Designing a nanobody against a RelE/ParE toxin

The target is a RelE/ParE family toxin from Campylobacter ureolyticus: MIIYSSRFYKELENITAFILKDSQQRALKFSDELFLKIENIPNHPLAYPEYKDNEFIRKLIYKKYVIPFEILKDDIYILGIFKNNLWSK

The starting nanobody, numbered sequentially along its chain, is: QVQLQESGGGLVQPGGSLRLSCAASGDTSGIYIMGWYRQSPGKQRELVATIISSGRTNHVYSVKGRFTISRENAKNAWYLQMNSLKPEDTGVYYCHAWSLFSGESWGQGTQVTVSS

Folding the sequences together gives this model.
Amino acid sequence: MIIYSSRFYKELENITAFILKDSQQRALKFSDELFLKIENIPNHPLAYPEYKDNEFIRKLIYKKYVIPFEILKDDIYILGIFKNNLWSK
Amino acid sequence: QVQLQESGGGLVQPGGSLRLSCAASGDTSGIYIMGWYRQSPGKQRELVATIISSGRTNHVYSVKGRFTISRENAKNAWYLQMNSLKPEDTGVYYCHAWSLFSGESWGQGTQVTVSS
């Protein structure tokens, strides 16, 4: 199961609001591609690299964005989305 | 902006069924994540189920096989069918959406009470 954190929603809102200032079509394409990438995480969750050498947090990289996530039993917890490497749990 | 309105809550006996509805209005074209959360007395709000733009659904383990989230694109609505209800399902149920254009939106909540 994929579980989106409230931090992820907030950070995504800020990113899509920024892209929307440039182009509605780019923001739609970004969101479509992002959710396709996230939906693919459960297929091979351990194929994703570790985030900052934290054995419990892995990352999806999409364009310049990093999407950290945890694997807890059968669940994938999407922890956030950020540009640059400033995220901490 | 997206406005969300829940309906369908109420009082039901254990083993009974309810169907919650969420109607979305405003700028609904950008909604990518639709969901239901619940809050029991004295507890934090918890995720119950989600449906995303691709049609993929997710349900928390405690409701799997009993609750089903679904959507009706033509009405900008999504539903939570709740079967085999238990007293522990009692709480306020909130519909939730994330939209490309307006971010998160929450409904006002609808009370579900499962009691004999």

All structures and outcomes here are computed predictions, unverified by measurement.

1. Q: Would skipping the binder substitutions threonine 28 to isoleucine, tryptophan 98 to tyrosine and leucine 100 to isoleucine mean missing a better predicted binder? A: Yes, a far better one, which becomes the current lead. In CDR3, Tyr98 keeps tryptophan's hydrogen bond to the backbone of target Tyr9 and adds one to that of Glu13, but no longer reaches Thr16 or Phe35. Ile100 trades target Ala27 and Leu28 for Ser31 and gains a backbone hydrogen bond to Thr16. Position 28, in CDR1, makes no steady contact either way. The new hydrogen bonds may help, but no substitution can be credited alone.

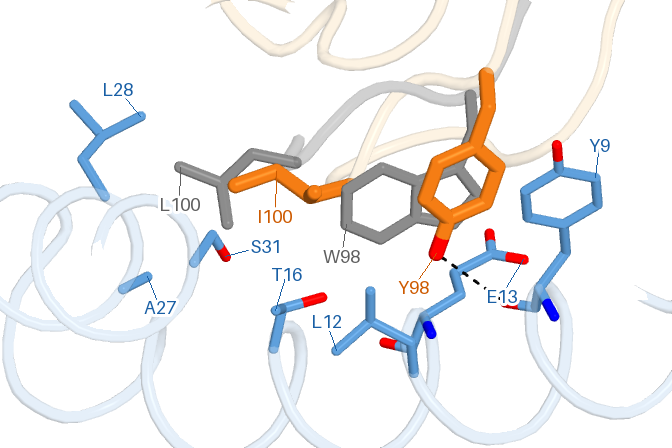
Leucine 100 to isoleucine and tryptophan 98 to tyrosine near target Tyr9, Glu13 and Thr16, with old side chains gray, new ones orange and target residues blue. The close-ups each come from a single predicted structure, whose polar contacts are dashed; the description keeps to bonds found in a majority of the models.

2. Q: Is the tyrosine 98 to isoleucine variant expected to keep, gain or lose binding? A: It is predicted to lose a great deal, and the model cannot place it reliably. Tyrosine lies against target Tyr9 and Leu12 and hydrogen bonds to the helix backbone. Isoleucine is hydrophobic too, but probably lacks the reach and flat face this site favors.

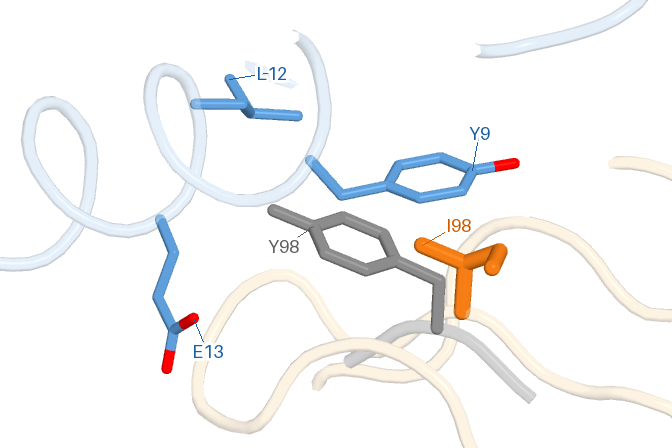
Tyrosine 98 to isoleucine beside target Tyr9, Leu12 and Glu13.

3. Q: Suppose tyrosine 32 to tryptophan, histidine 96 to valine and serine 102 to lysine are introduced. What happens to predicted binding? A: It weakens sharply, leaving no dependable pose. In the current lead, CDR1's Tyr32 rests on target Leu28, Ser31, Asp32 and Phe35, while in CDR3 His96 meets target Tyr9 and Ser102 grazes Glu13. A larger ring at 32 may crowd the helix, though the other substitutions could be responsible.

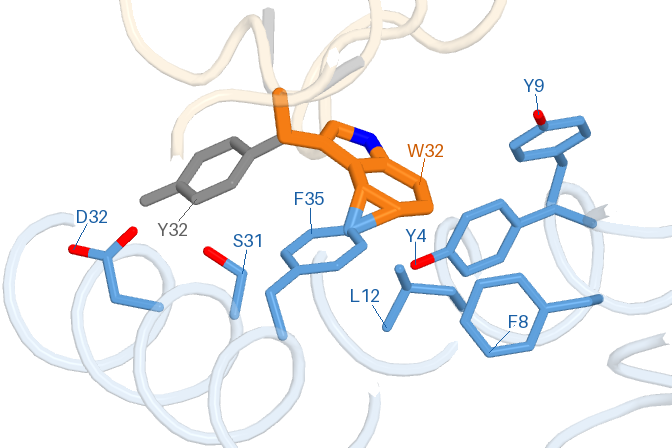
Tyrosine 32 to tryptophan near target Ser31, Asp32 and Phe35.

4. Q: Plainly, do isoleucine 52 to threonine, serine 53 to tyrosine and tyrosine 98 to lysine help or harm modelled binding? A: They harm it greatly, and the binder's position becomes uncertain. In the current lead's CDR2, Ile52 leans on target Glu39 and Ser53 has no steady partner. Lysine at 98 replaces a ring with a flexible, charged chain, plausibly a poor match for target Tyr9 and Leu12.

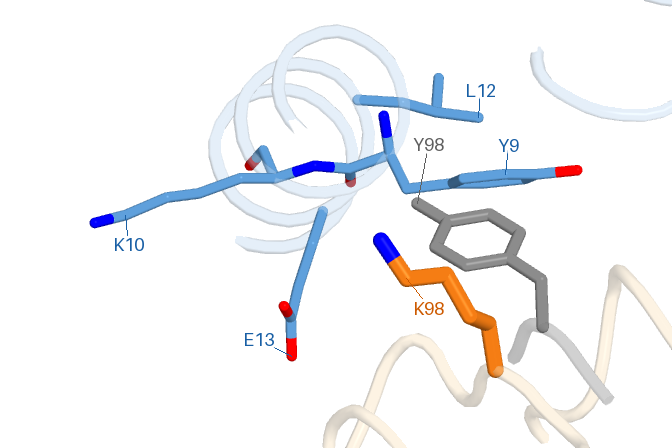
Tyrosine 98 to lysine near target Tyr9, Lys10, Leu12 and Glu13.

5. Q: Should the combination of isoleucine 52 to leucine, tyrosine 98 to threonine and isoleucine 100 to valine be avoided? A: Yes, predicted binding drops steeply, and no convincing complex forms. The substitutions at 52 and 100, facing target Glu39 and Thr16 respectively, are conservative. Suspicion falls on threonine, which is probably too short to cover target Tyr9 and Leu12.

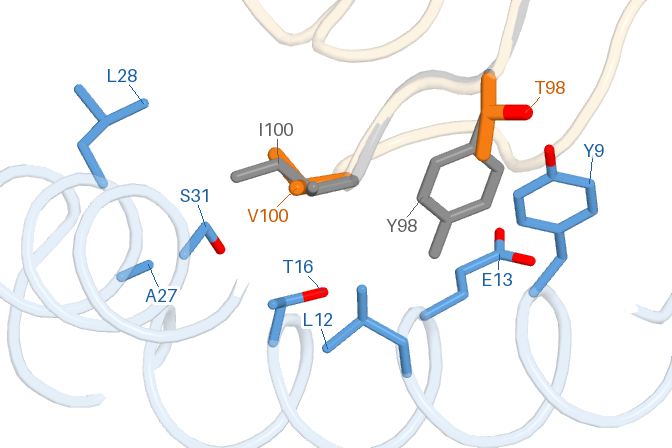
Isoleucine 100 to valine and tyrosine 98 to threonine, superimposed near target Tyr9, Leu12 and Thr16.

6. Q: Would leaving out tyrosine 32 to alanine mean missing a better predicted binder? A: Yes, it is expected to bind better and becomes the current lead. Alanine gives up hydrogen bonds to target Leu28 and Asp32 and touches only Phe35. However, binder Ile52 now reaches target Phe35 and Leu36, and binder Ser53 hydrogen bonds to target Asp32, while CDR3 loses a few contacts. Removing the ring seems to let CDR2 settle against the helix, so even a well-connected side chain may be in the way.

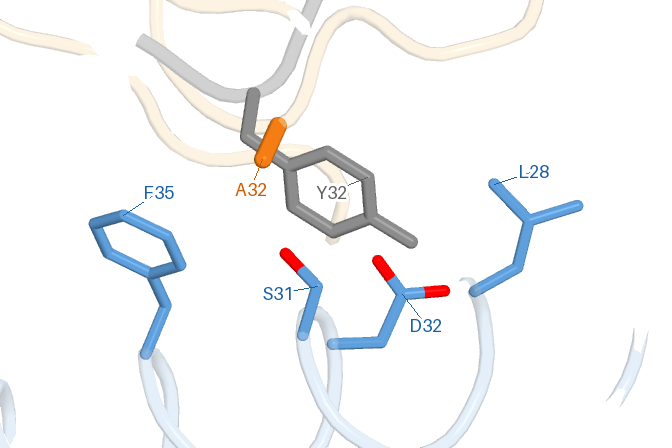
Tyrosine 32 to alanine beside target Leu28, Ser31, Asp32 and Phe35.

7. Q: With serine 54 to threonine, asparagine 58 to tyrosine and tyrosine 98 to phenylalanine, is binding expected to hold, rise or fall? A: The model has it falling a long way. Phe98 keeps the packing but, having no hydroxyl, loses the hydrogen bond to target Glu13. In CDR2, position 54 moves from target Leu36 to Asp32, and Tyr58 adds hydrogen bonds to the backbone of target Met1 and Ile2. These apparently do not compensate, and binder Leu47 and Arg56 also lose hold of target Ile3 and Asn40, respectively.

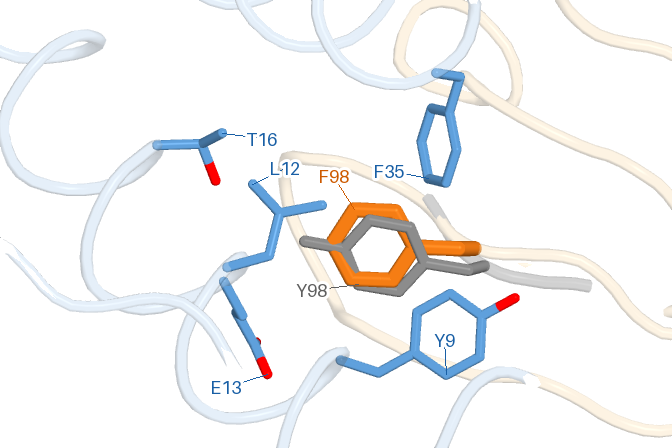
Tyrosine 98 to phenylalanine beside target Tyr9, Leu12 and Glu13.

8. Q: What would tyrosine 98 to glutamate do to predicted binding? A: It would weaken it severely, and the pose shifts. Position 98 leaves target Tyr9, Leu12 and Glu13 for a salt bridge with Lys29, close to the like charge of Glu33. Binder His96 also loses target Tyr9. A carboxylate probably suits neither the original hydrophobic patch nor its acidic neighbor.

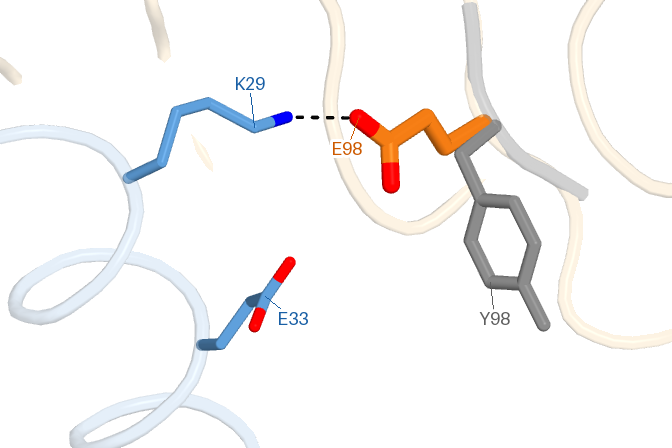
Tyrosine 98 to glutamate, with the binders superimposed, near target Lys29 and Glu33.

9. Q: Do isoleucine 33 to methionine, isoleucine 100 to glutamine and glycine 103 to histidine help or harm, by the model's account? A: They are predicted to do great harm, with no trustworthy placement. In the current lead, CDR1's Ile33 sits against target Tyr4, Tyr9 and Phe35, Ile100 meets target Thr16, Ala27 and Leu28, and CDR3's Gly103 brushes target Glu13. Disturbing the aromatic cluster or restricting the loop could each be costly.

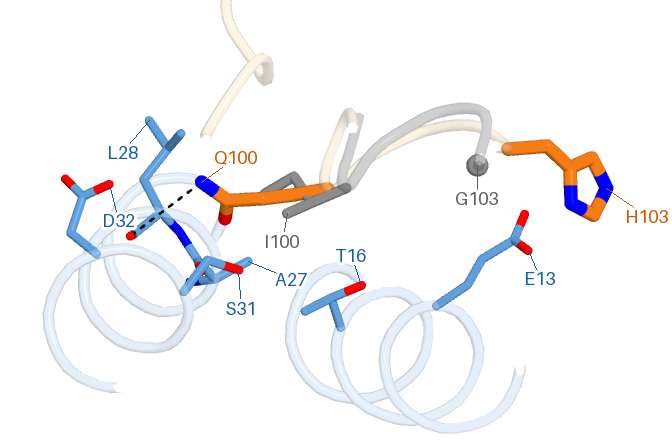
Isoleucine 100 to glutamine and glycine 103 to histidine near target Glu13, Thr16 and Leu28.

10. Q: Should serine 29 to arginine be avoided? A: Not necessarily, as predicted binding is about the same, and the current lead stays. This CDR1 serine only skims target Leu28, and arginine skims both Gln24 and Leu28. At the rim, the added charge seems to find no useful partner.

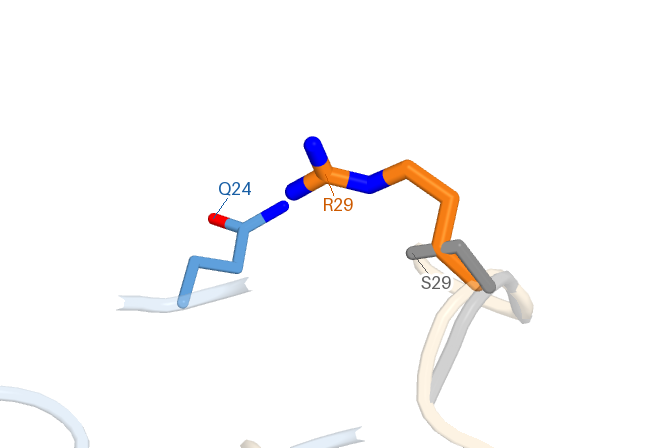
Serine 29 to arginine near target Gln24.

11. Q: Would passing over tyrosine 98 to leucine, isoleucine 100 to leucine and glutamate 104 to phenylalanine mean missing a better predicted binder? A: No, modelled binding declines heavily and the pose is unresolved. The starting design accommodates Leu100, so the likelier causes are losing the ring at 98 or replacing CDR3's Glu104, both of which lie against target Tyr9.

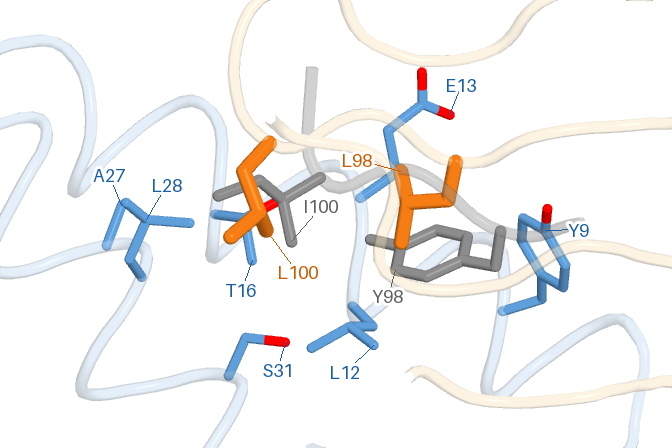
Isoleucine 100 to leucine and tyrosine 98 to leucine near target Tyr9, Leu12, Thr16 and Leu28.

12. Q: Is a variant with serine 54 to glutamate, tyrosine 98 to glutamine and phenylalanine 101 to tyrosine expected to keep, gain or lose binding? A: It is expected to lose much of it, and docks differently. Glu54 leaves target Leu36 for a salt bridge with Arg7, and Gln98 moves to target Tyr51 and Phe82. CDR3's position 101 abandons target Leu20 and Gln24 for glancing contacts elsewhere. The new pairings appear to be poor substitutes for the original packing.

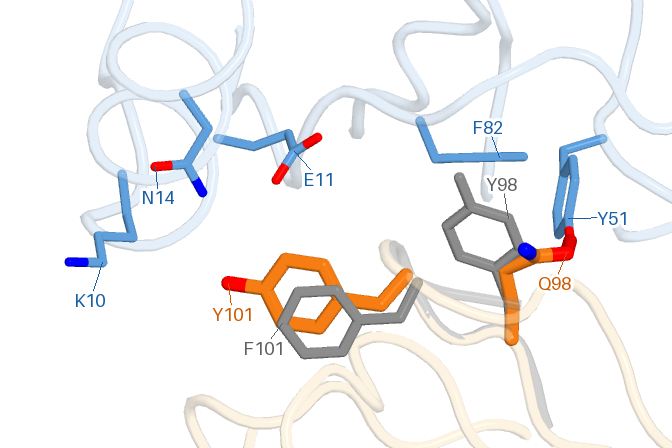
Tyrosine 98 to glutamine and phenylalanine 101 to tyrosine, with the binders superimposed, near target Lys10, Glu11, Asn14, Tyr51 and Phe82.

13. Q: Suppose glycine 30 to serine, isoleucine 52 to methionine and tyrosine 98 to phenylalanine are made together. How does predicted binding respond? A: It weakens. CDR1's position 30 remains at the edge of target Leu28. Met52 keeps target Phe35 and Glu39 but loses Leu36, and Phe98 again packs without the bond to target Glu13. A ring may be enough to preserve the pose, with the lost bond and thinner CDR2 packing possibly explaining the decline.

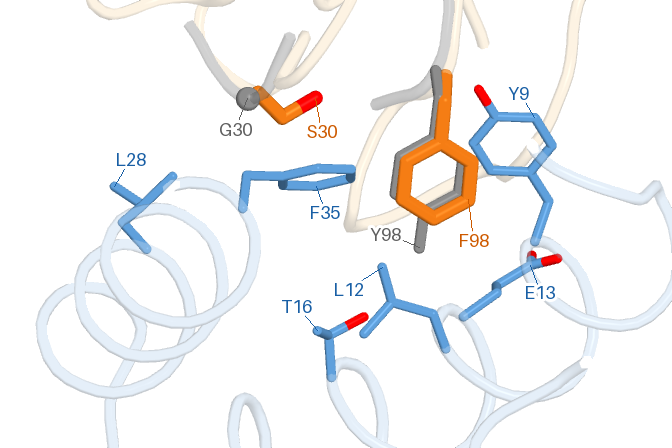
Tyrosine 98 to phenylalanine and glycine 30 to serine near target Tyr9, Leu12, Glu13 and Leu28.

14. Q: Are threonine 57 to asparagine, tyrosine 98 to tryptophan and isoleucine 100 to asparagine predicted to help or harm? A: They help in the model, and this variant becomes the current lead. Trp98 hydrogen bonds to the backbone of target Tyr9 instead of Glu13, and extends the packing to Thr16, Ser31 and Phe35. Asn100 loses target Ala27, keeps Thr16 and Leu28, and hydrogen bonds to Ser31. CDR2's position 57 has no steady contact before or after. The broad indole and polar amide may complement each other, but their contributions are not separated.

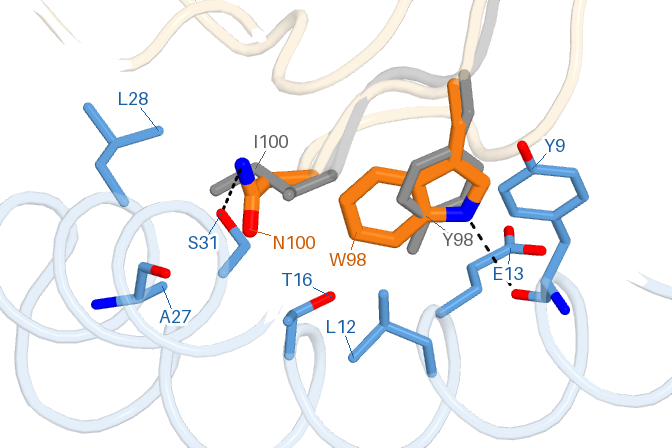
Tyrosine 98 to tryptophan and isoleucine 100 to asparagine near target Tyr9, Leu12, Thr16, Leu28 and Ser31.

15. Q: Should isoleucine 52 to phenylalanine, serine 54 to arginine and glycine 103 to glutamine be avoided? A: As a set, yes: predicted binding drops sharply and the binder adopts another pose. Position 52 moves from target Phe35, Leu36 and Glu39 to Tyr9, Leu12 and Glu13. Previously without a steady partner, position 54 forms salt bridges with target Asp32 and Glu39, while 103 loses its light touch on Glu13. The bulkier CDR2 may not fit the original arrangement.

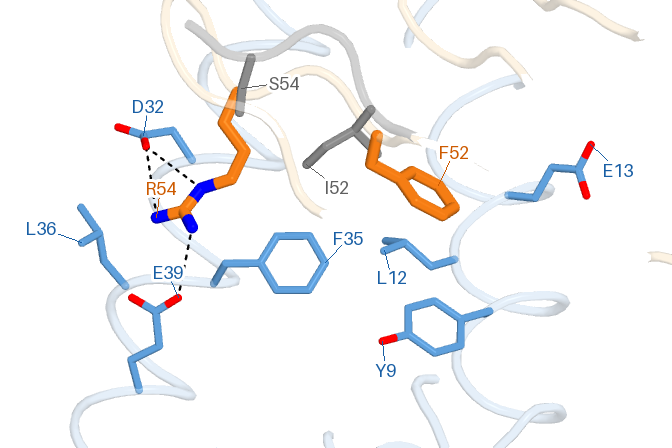
Isoleucine 52 to phenylalanine and serine 54 to arginine, with the binders superimposed, near target Tyr9, Leu12, Asp32 and Glu39.

16. Q: Would omitting isoleucine 28 to threonine, tryptophan 98 to leucine and asparagine 100 to leucine mean missing a better predicted binder? A: No, computed binding is far poorer, with no reliable docking. Thr28 and Leu100 both occur in the starting design, which points toward position 98. Leucine there cannot supply the indole's hydrogen bond to target Tyr9 and probably cannot span from Tyr9 to Phe35.

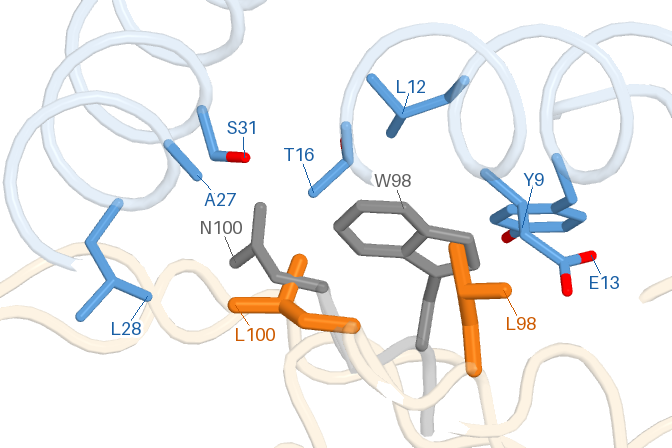
Tryptophan 98 to leucine and asparagine 100 to leucine near target Tyr9, Leu12, Thr16 and Ser31.

17. Q: What is expected of binding with asparagine 100 to aspartate, phenylalanine 101 to isoleucine and glycine 103 to serine? A: A large predicted loss, and the model settles on no pose. Aspartate puts a charge where Asn100 meets target Leu28 and Ser31, isoleucine removes the ring resting on target Leu20 and Gln24, and serine may restrict the loop near target Glu13. Any of these could contribute.

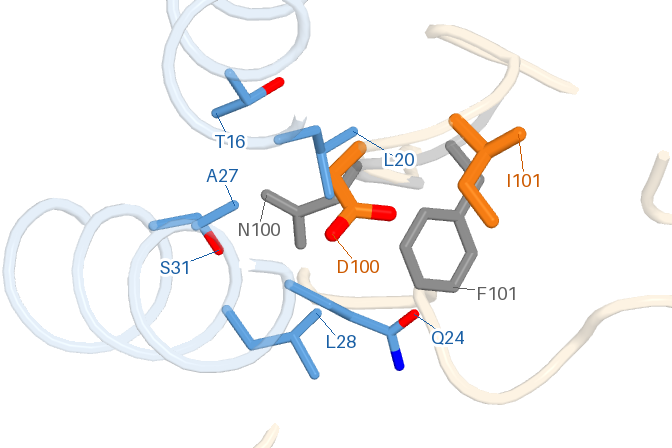
Asparagine 100 to aspartate and phenylalanine 101 to isoleucine, superimposed near target Thr16, Leu20, Gln24 and Ser31.

Variant 14 is the best overall, with a confidently modelled interface and far better predicted binding than the start. It carries Ile28, Ala32, Asn57 and Asn100, with the original Trp98 restored: QVQLQESGGGLVQPGGSLRLSCAASGDISGIAIMGWYRQSPGKQRELVATIISSGRNNHVYSVKGRFTISRENAKNAWYLQMNSLKPEDTGVYYCHAWSNFSGESWGQGTQVTVSS

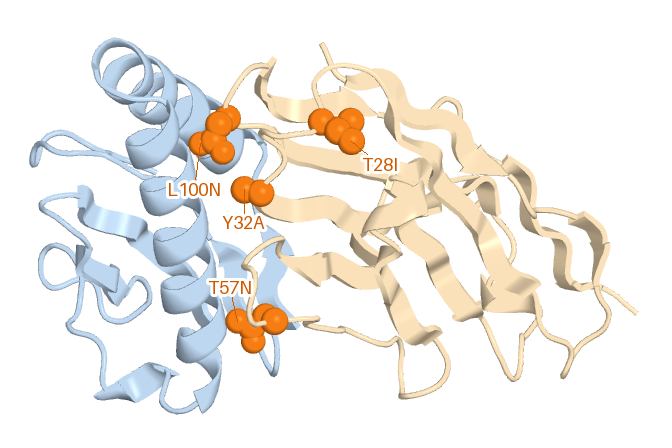
The final complex, with the target pale blue, the binder pale orange and side chains that differ from the start as orange spheres.

The predictions favor a large aromatic at binder position 98 that can also donate a hydrogen bond, tryptophan or tyrosine, against target Tyr9, Leu12 and Glu13. They favor a small residue at 32, beside target Phe35, and a medium, uncharged one at 100, such as asparagine or isoleucine, near target Thr16 and Leu28. The best design also keeps Ile33 and Ile52 around target Phe35, Phe101 on target Leu20 and Gln24, His96 and Glu104 on target Tyr9, and framework Leu47 on target Met1 and Ile3, though none of these is tested alone.

Above all, the predictions argue against aliphatic, small or charged residues at 98. With less certainty, they discourage added bulk at 32 or 52, charge at 100 and replacing Gly103. New salt bridges bring no predicted gain when they come at the expense of the packing across the target's helices.